Engineer: A tryptophan on a loop stands out in this largely helical site. The target is a looped-hinge helix DNA binding domain-containing protein of the AbrB family, from Granulicella.

Target sequence: METIKMGKRGTIVLPAKLRKQFGLEDGSLLNVDVVDGKISIRPAYAYEPEVWSDEERSYFILINSMTKEEWDRNLPDVLEMGIDPANIRGLSPSHRDTLPTEAEWDAHFRTAREKRSA

Starting 65-residue minibinder: MSLPGIYYLLVGAAFDTDDEDEFKDVLDEGNEFEEEVKEKDKLLAKYVKKVIERALKDYKKKMGL

Computed backbone of the complex, before any changes:
Amino acid sequence: METIKMGKRGTIVLPAKLRKQFGLEDGSLLNVDVVDGKISIRPAYAYEPEVWSDEERSYFILINSMTKEEWDRNLPDVLEMGIDPANIRGLSPSHRDTLPTEAEWDAHFRTAREKRSA
Amino acid sequence: MSLPGIYYLLVGAAFDTDDEDEFKDVLDEGNEFEEEVKEKDKLLAKYVKKVIERALKDYKKKMGL
Repeated sequence: METIKMGKRGTIVLPAKLRKQFGLEDGSLLNVDVVDGKISIRPAYAYEPEVWSDEERSYFILINSMTKEEWDRNLPDVLEMGIDPANIRGLSPSHRDTLPTEAEWDAHFRTAREKRSA
Repeated sequence: MSLPGIYYLLVGAAFDTDDEDEFKDVLDEGNEFEEEVKEKDKLLAKYVKKVIERALKDYKKKMGL
């Protein structure tokens, strides 16, 4: 356990032992937030490792488009990221062709309701 | 490789149930997933929310609500 003293304007000095343990140097970035009622200080990486890539985002957006109309509405966001849907791993280039229209989608649920009522 | 695609399929599969408690459990799982994603990626969380909203809308249409 290390005790440190807060200076003017909320400054603190991380002990050299902790800096060495976590590979921190002058200019290193740290994230500070509140976790479970505690102040949490963590190394910040130049890139956040929990962020999905643009390809991963594009896959999620397109695979979860359930109708042709929804696919067409969502596609501009994918293209804006610079992603060509044909190049997304795990997504068929013809995936849109397999999707129902909104009318076909709605008819599916209308038919199911009528069957249950009969 | 992403869990979001698998999760979306699970929410869609709930459309086939008539059991309100089962559908509510699927919605709860979806909302929990949205909260996890929102902490990491607000763009993806927006689309997770759209999936959940569509599932609820379609369920209501199926049940006559």

Analyst: That tryptophan is target W52. All structures and binding effects here are computed estimates, untested by experiment.

Engineer: Take Y to W at position 8 and F to H at position 15, in binder helix 1. Y8 touches target M66, and F15 target W105 and F109. Is binding tighter?

Analyst: No, it is predicted to be about as tight, so the parent sequence stays. W8 has no stable contact, while H15 keeps both partners, perhaps because it is also a flat ring.

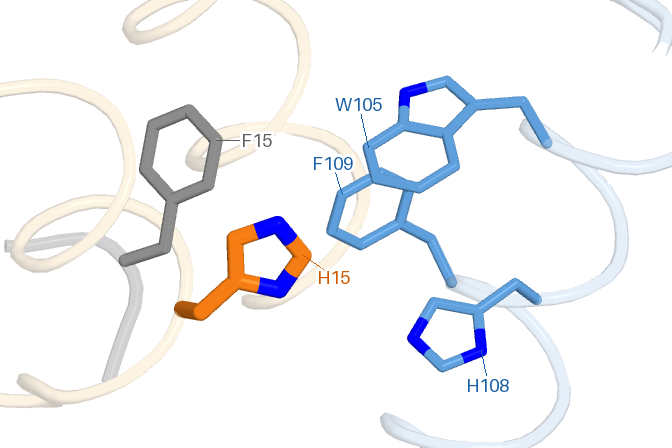
F15H near target W105, H108 and F109, old binder overlaid on the new pose, with the old side chain gray, the new orange and target residues blue. The close-ups each come from a single predicted structure, whose polar contacts are dashed; a bond that most other predictions lack is treated as absent in the text.

Engineer: Next, Y to K at position 7, which lacks a steady partner, and Y to I at position 47. In helix 3, Y47 touches target F60, I61 and N74 and hydrogen-bonds to D77. Verdict?

Analyst: Beneficial, by prediction, and both replacements carry forward. K7 lies along target I63, N64 and M66, hydrogen-bonding to the I63 backbone. I47 keeps only target I61, and binder L3 gains a backbone hydrogen bond to target N64. Either replacement could be responsible.

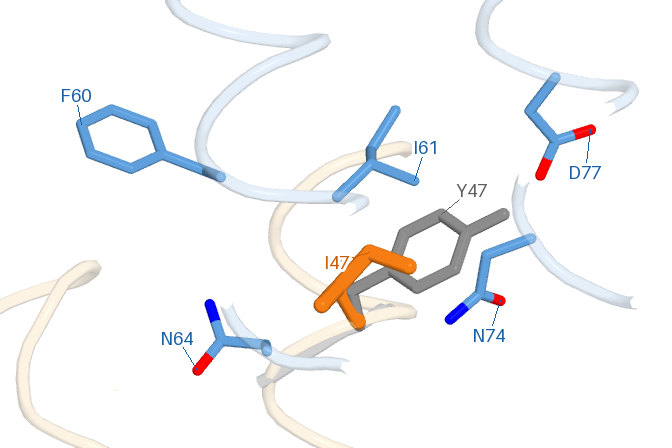
Y47I with target F60, I61, N64, N74 and D77.

Engineer: Binder R54, in helix 3, forms salt bridges with target E70 and E102. Does R to F at position 54 lose affinity?

Analyst: Yes, a large loss is predicted, with no reliable placement of the binder. This parent sequence may depend on those charge pairs.

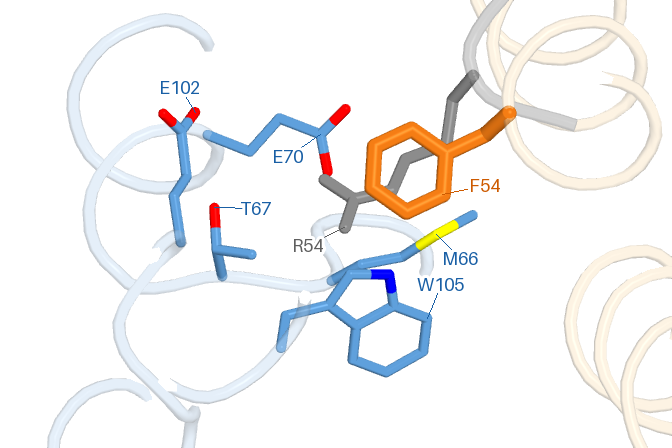
R54F with target M66, T67, E70, E102 and W105.

Engineer: Does R to S at position 54, replacing the same bridging arginine, give better affinity?

Analyst: No, far poorer predicted affinity, again without a trustworthy pose. Serine is small, so phenylalanine's bulk alone seems an unlikely explanation.

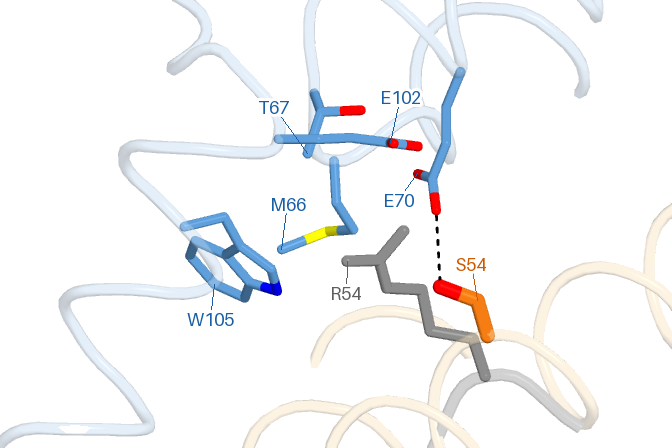
R54S with target M66, T67, E70, E102 and W105.

Engineer: Consider D to G at position 58 and K to F at position 62, both in helix 3. D58 hydrogen-bonds to target W105 and touches F109, while K62 sits near the like-charged target R116. Keep or drop?

Analyst: Drop it; predicted binding suffers. G58 only grazes the aromatic pair, and F62 meets target F109, R113 and R116. The lost hydrogen bond might matter, but neither replacement is isolated.

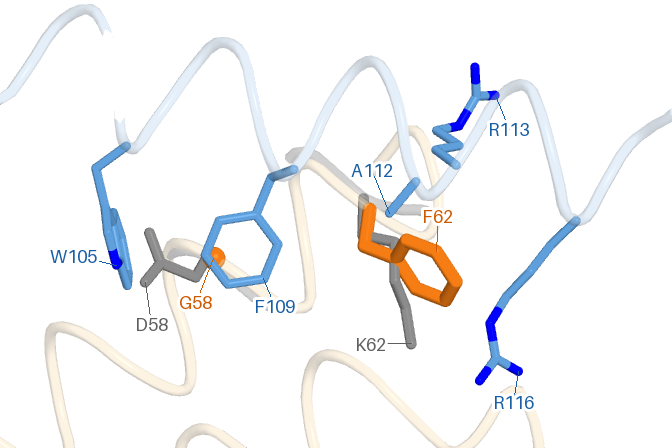
K62F and D58G with target W105, F109, A112, R113 and R116.

Engineer: Now A to K at position 14, which skims target F109, and D to E at position 58, beside target W105 and F109. Tighter binding?

Analyst: No, the prediction is far weaker, and the placement is uncertain. Longer charged side chains may crowd this aromatic patch.

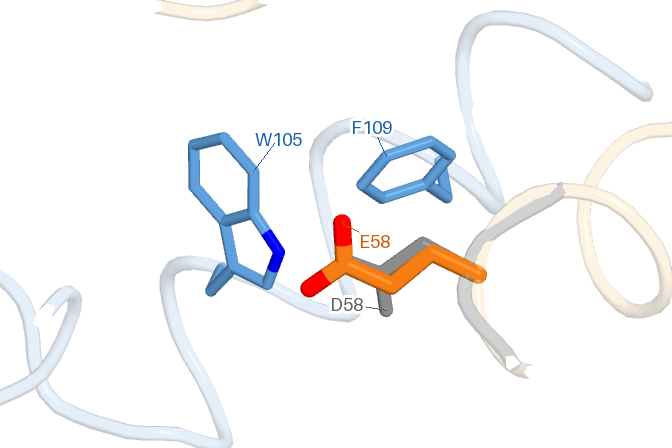
D58E overlaid on the earlier pose, with target W105 and F109.

Engineer: Binder P4, in helix 1, rests against target F60. Verdict on P to A at position 4?

Analyst: Neutral in the predictions, so P4 stays. Alanine hardly reaches target F60, suggesting that this contact contributes little.

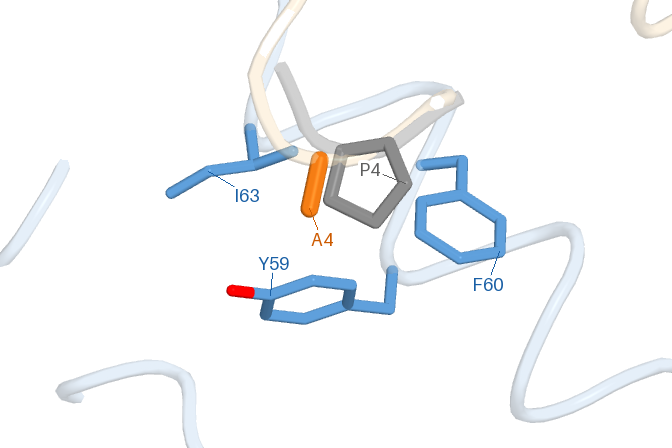
P4A with target Y59, F60 and I63.

Engineer: Take F to A at position 15, R to K at position 54 and K to L at position 61. F15 touches target H108, F109 and A112, and R54 bridges to target E70 and E102. K61 pairs with target D106, and its backbone hydrogen-bonds to R113. Is affinity lost?

Analyst: Yes, a great deal by prediction, and no dependable pose emerges. Lysine preserves the charge at 54, so the missing ring at 15 is a suspect, though blame cannot be assigned.

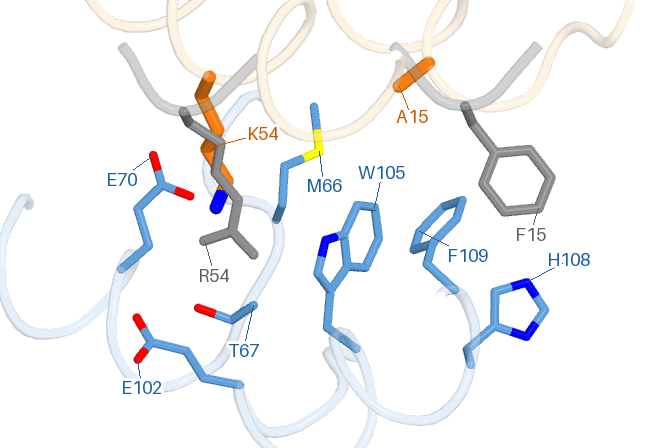
R54K and F15A with target M66, T67, E70, E102, W105, H108 and F109.

Engineer: Combine D to G at position 58 with K to L at position 61, where the old residues bond to target W105 and to D106 and R113, respectively. Better affinity?

Analyst: Yes, better predicted affinity, and this becomes the parent sequence. G58 makes little contact, L61 rests against target D106, and binder R54 now reaches target W105. Removing aspartate may let the helix settle differently. Since G58 also appears in a weaker design, its companion seems to matter.

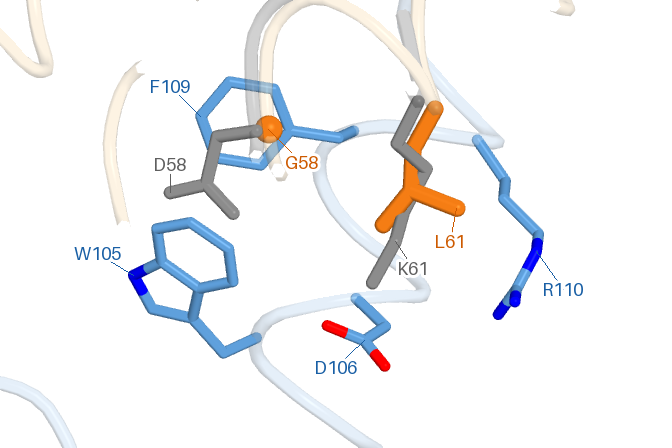
K61L and D58G with target W105, D106, F109 and R110.

Engineer: Next, D to K at position 25, K to Q at position 50 and V to N at position 51. D25 has no steady partner, K50 hydrogen-bonds to target N74, and V51 touches target N64 and M66. Keep or drop?

Analyst: Keep it; modelled binding improves, and all three carry forward. K25 remains unpaired and Q50 retains the bond to target N74. N51 hydrogen-bonds to the side chain and backbone of target N64, which valine's side chain cannot do. That is a plausible cause, though not isolated.

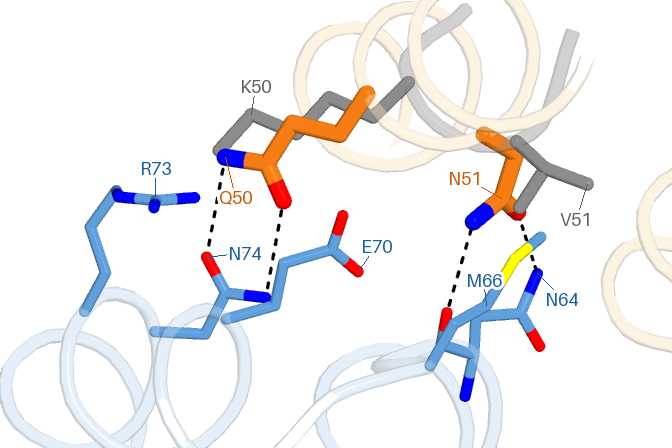
V51N and K50Q with target N64, M66, E70, R73 and N74.

Engineer: Binder L43, in helix 3, touches target I61 and D77. Does L to F at position 43 bind more tightly?

Analyst: No, less tightly, as modelled. F43 keeps only target D77, and binder L44 also loses target I61. A rigid ring probably fits less well here.

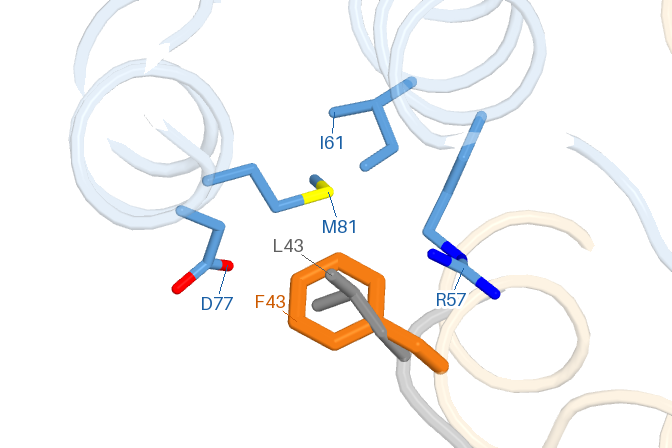
L43F with target R57, I61, D77 and M81.

Engineer: Binder K40, in helix 2, lies against target W52. Verdict on K to N at position 40?

Analyst: Strongly detrimental, by prediction. The binder moves, N40 meets target P49 instead, and binder L3 loses target W52 and N64. Asparagine likely lacks the long hydrocarbon stem to cover the tryptophan.

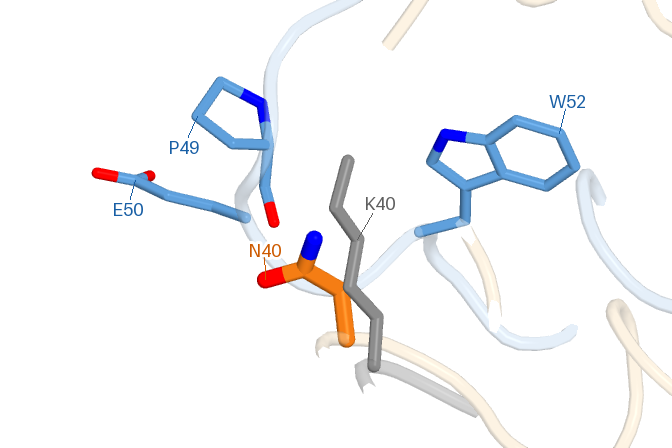
K40N with target P49, E50 and W52.

Engineer: Binder Y59, in helix 3, only brushes target F109. Does Y to D at position 59 lose affinity?

Analyst: Yes, the expected loss is large. D59 has no stable partner, the binder repositions, and its L3 and K7 lose hydrogen bonds. Direct contacts don't explain this; the tyrosine may support the binder's own fold.

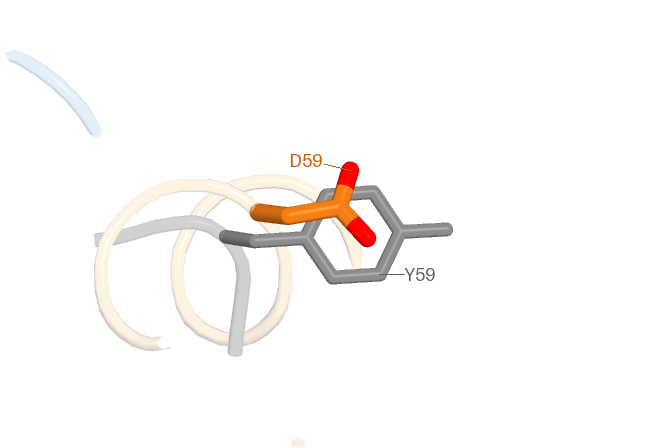
Y59D, with no target residue near enough to draw.

Engineer: Consider L to Y at position 44 and R to L at position 54. L44 touches target W52, R57, F60 and I61. R54 now touches target M66 and W105 and bridges to E70, E102 and D106. Better affinity?

Analyst: No, far poorer computed affinity. Y44 keeps only target W52 and F60, L54 keeps M66 and W105, and binder L3 and N51 lose hydrogen bonds to target N64. Tyrosine may be too bulky, but either replacement could be at fault.

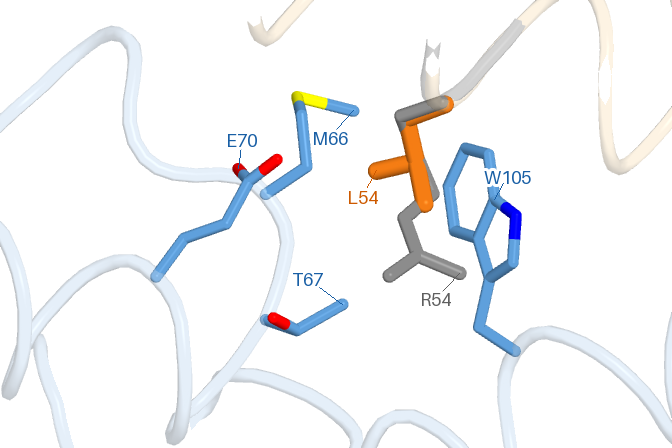
R54L with target M66, T67, E70 and W105, old binder overlaid on the new pose.

Engineer: Now L to G at position 43, L to I at position 44 and G to Y at position 58. Both leucines touch target I61, among others, while G58 skims target W105 and F109. Keep or drop?

Analyst: Drop it; predicted binding suffers badly. Y58 meets both aromatics, but neither G43 nor I44 holds target I61, and the binder is displaced. Lost leucine packing or added bulk at 58 could explain it.

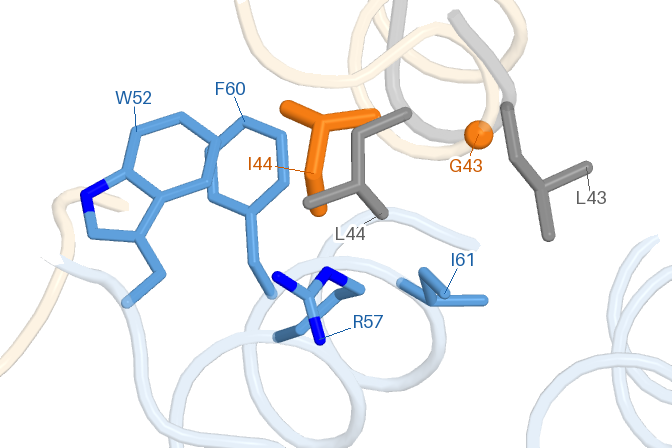
L44I and L43G with target W52, R57, F60 and I61, old binder overlaid on the new pose.

Engineer: Take Q to E at position 50, hydrogen-bonded to target N74, and K to M at position 62, against target A112. Tighter binding?

Analyst: No, much weaker in the model. E50 keeps its bond and M62 moves to target F109, while binder L3 and K7 lose hydrogen bonds. Both replacements make the binder more negative, which may suit the nearby target acids poorly.

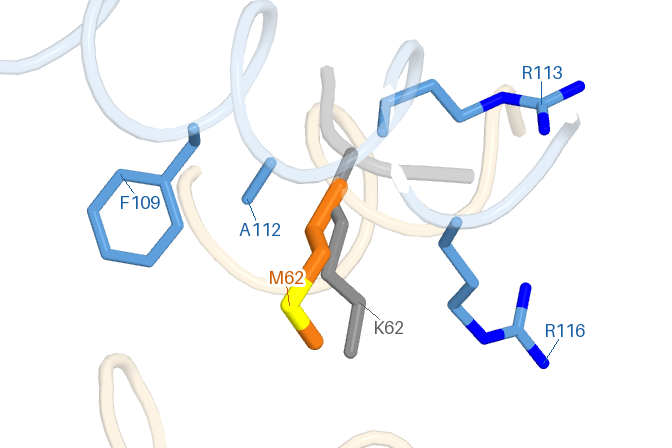
K62M with target F109, A112, R113 and R116.

Engineer: In this parent sequence, R54 touches target M66 and W105 and pairs with E70, E102 and D106. Verdict on R to F at position 54?

Analyst: Beneficial, by prediction, and it is kept. F54 nestles against target M66, W105 and F109, and binder V11 and F15 gain contact with W105. The same replacement is strongly harmful in the earlier parent sequence, so the intervening changes matter. Perhaps G58 opens room for a ring.

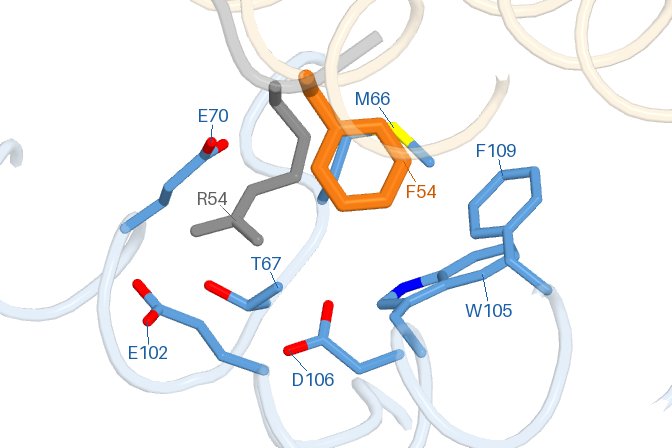
R54F with target M66, T67, E70, E102, W105, D106 and F109.

Engineer: Which design is best overall?

Analyst: That last one, with a confidently modelled interface and far better predicted binding than the start: MSLPGIKYLLVGAAFDTDDEDEFKKVLDEGNEFEEEVKEKDKLLAKIVKQNIEFALKGYKLKMGL

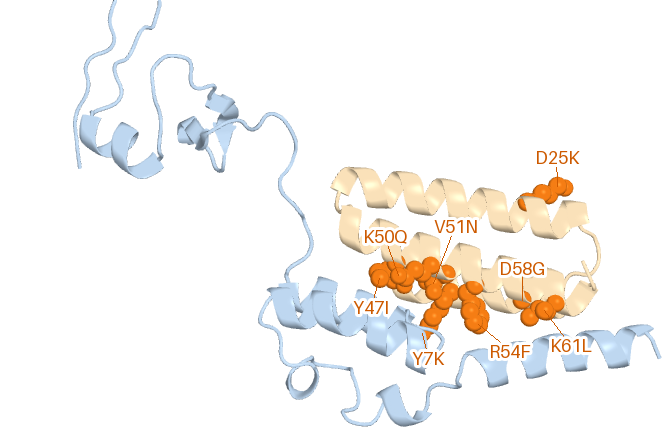
The final complex, target pale blue and binder pale orange, with side chains that differ from the start as orange spheres.

Engineer: What does this target want from a binder?

Analyst: The predictions favor two hydrophobic patches with hydrogen bonds between them. Around target W52, F60 and I61, they favor a long side chain at binder position 40, leucines at 43 and 44, and I47. Around target M66, W105 and F109, they favor a ring at 15 and F54, the latter in a design with G58 and L61.

Between the patches, binder L3, K7, N51 and Q50 hydrogen-bond to target I63, N64 and N74. Binder D18, D41, K46 and K57 add salt bridges with target R116, R57, D77 and D106, respectively.

The predictions discourage asparagine at 40, phenylalanine at 43 and aspartate at 59, and, less certainly, larger residues at 14, 44 and 58 or hydrophobic ones at 62. They also argue against removing R54 before its surroundings can accommodate a ring.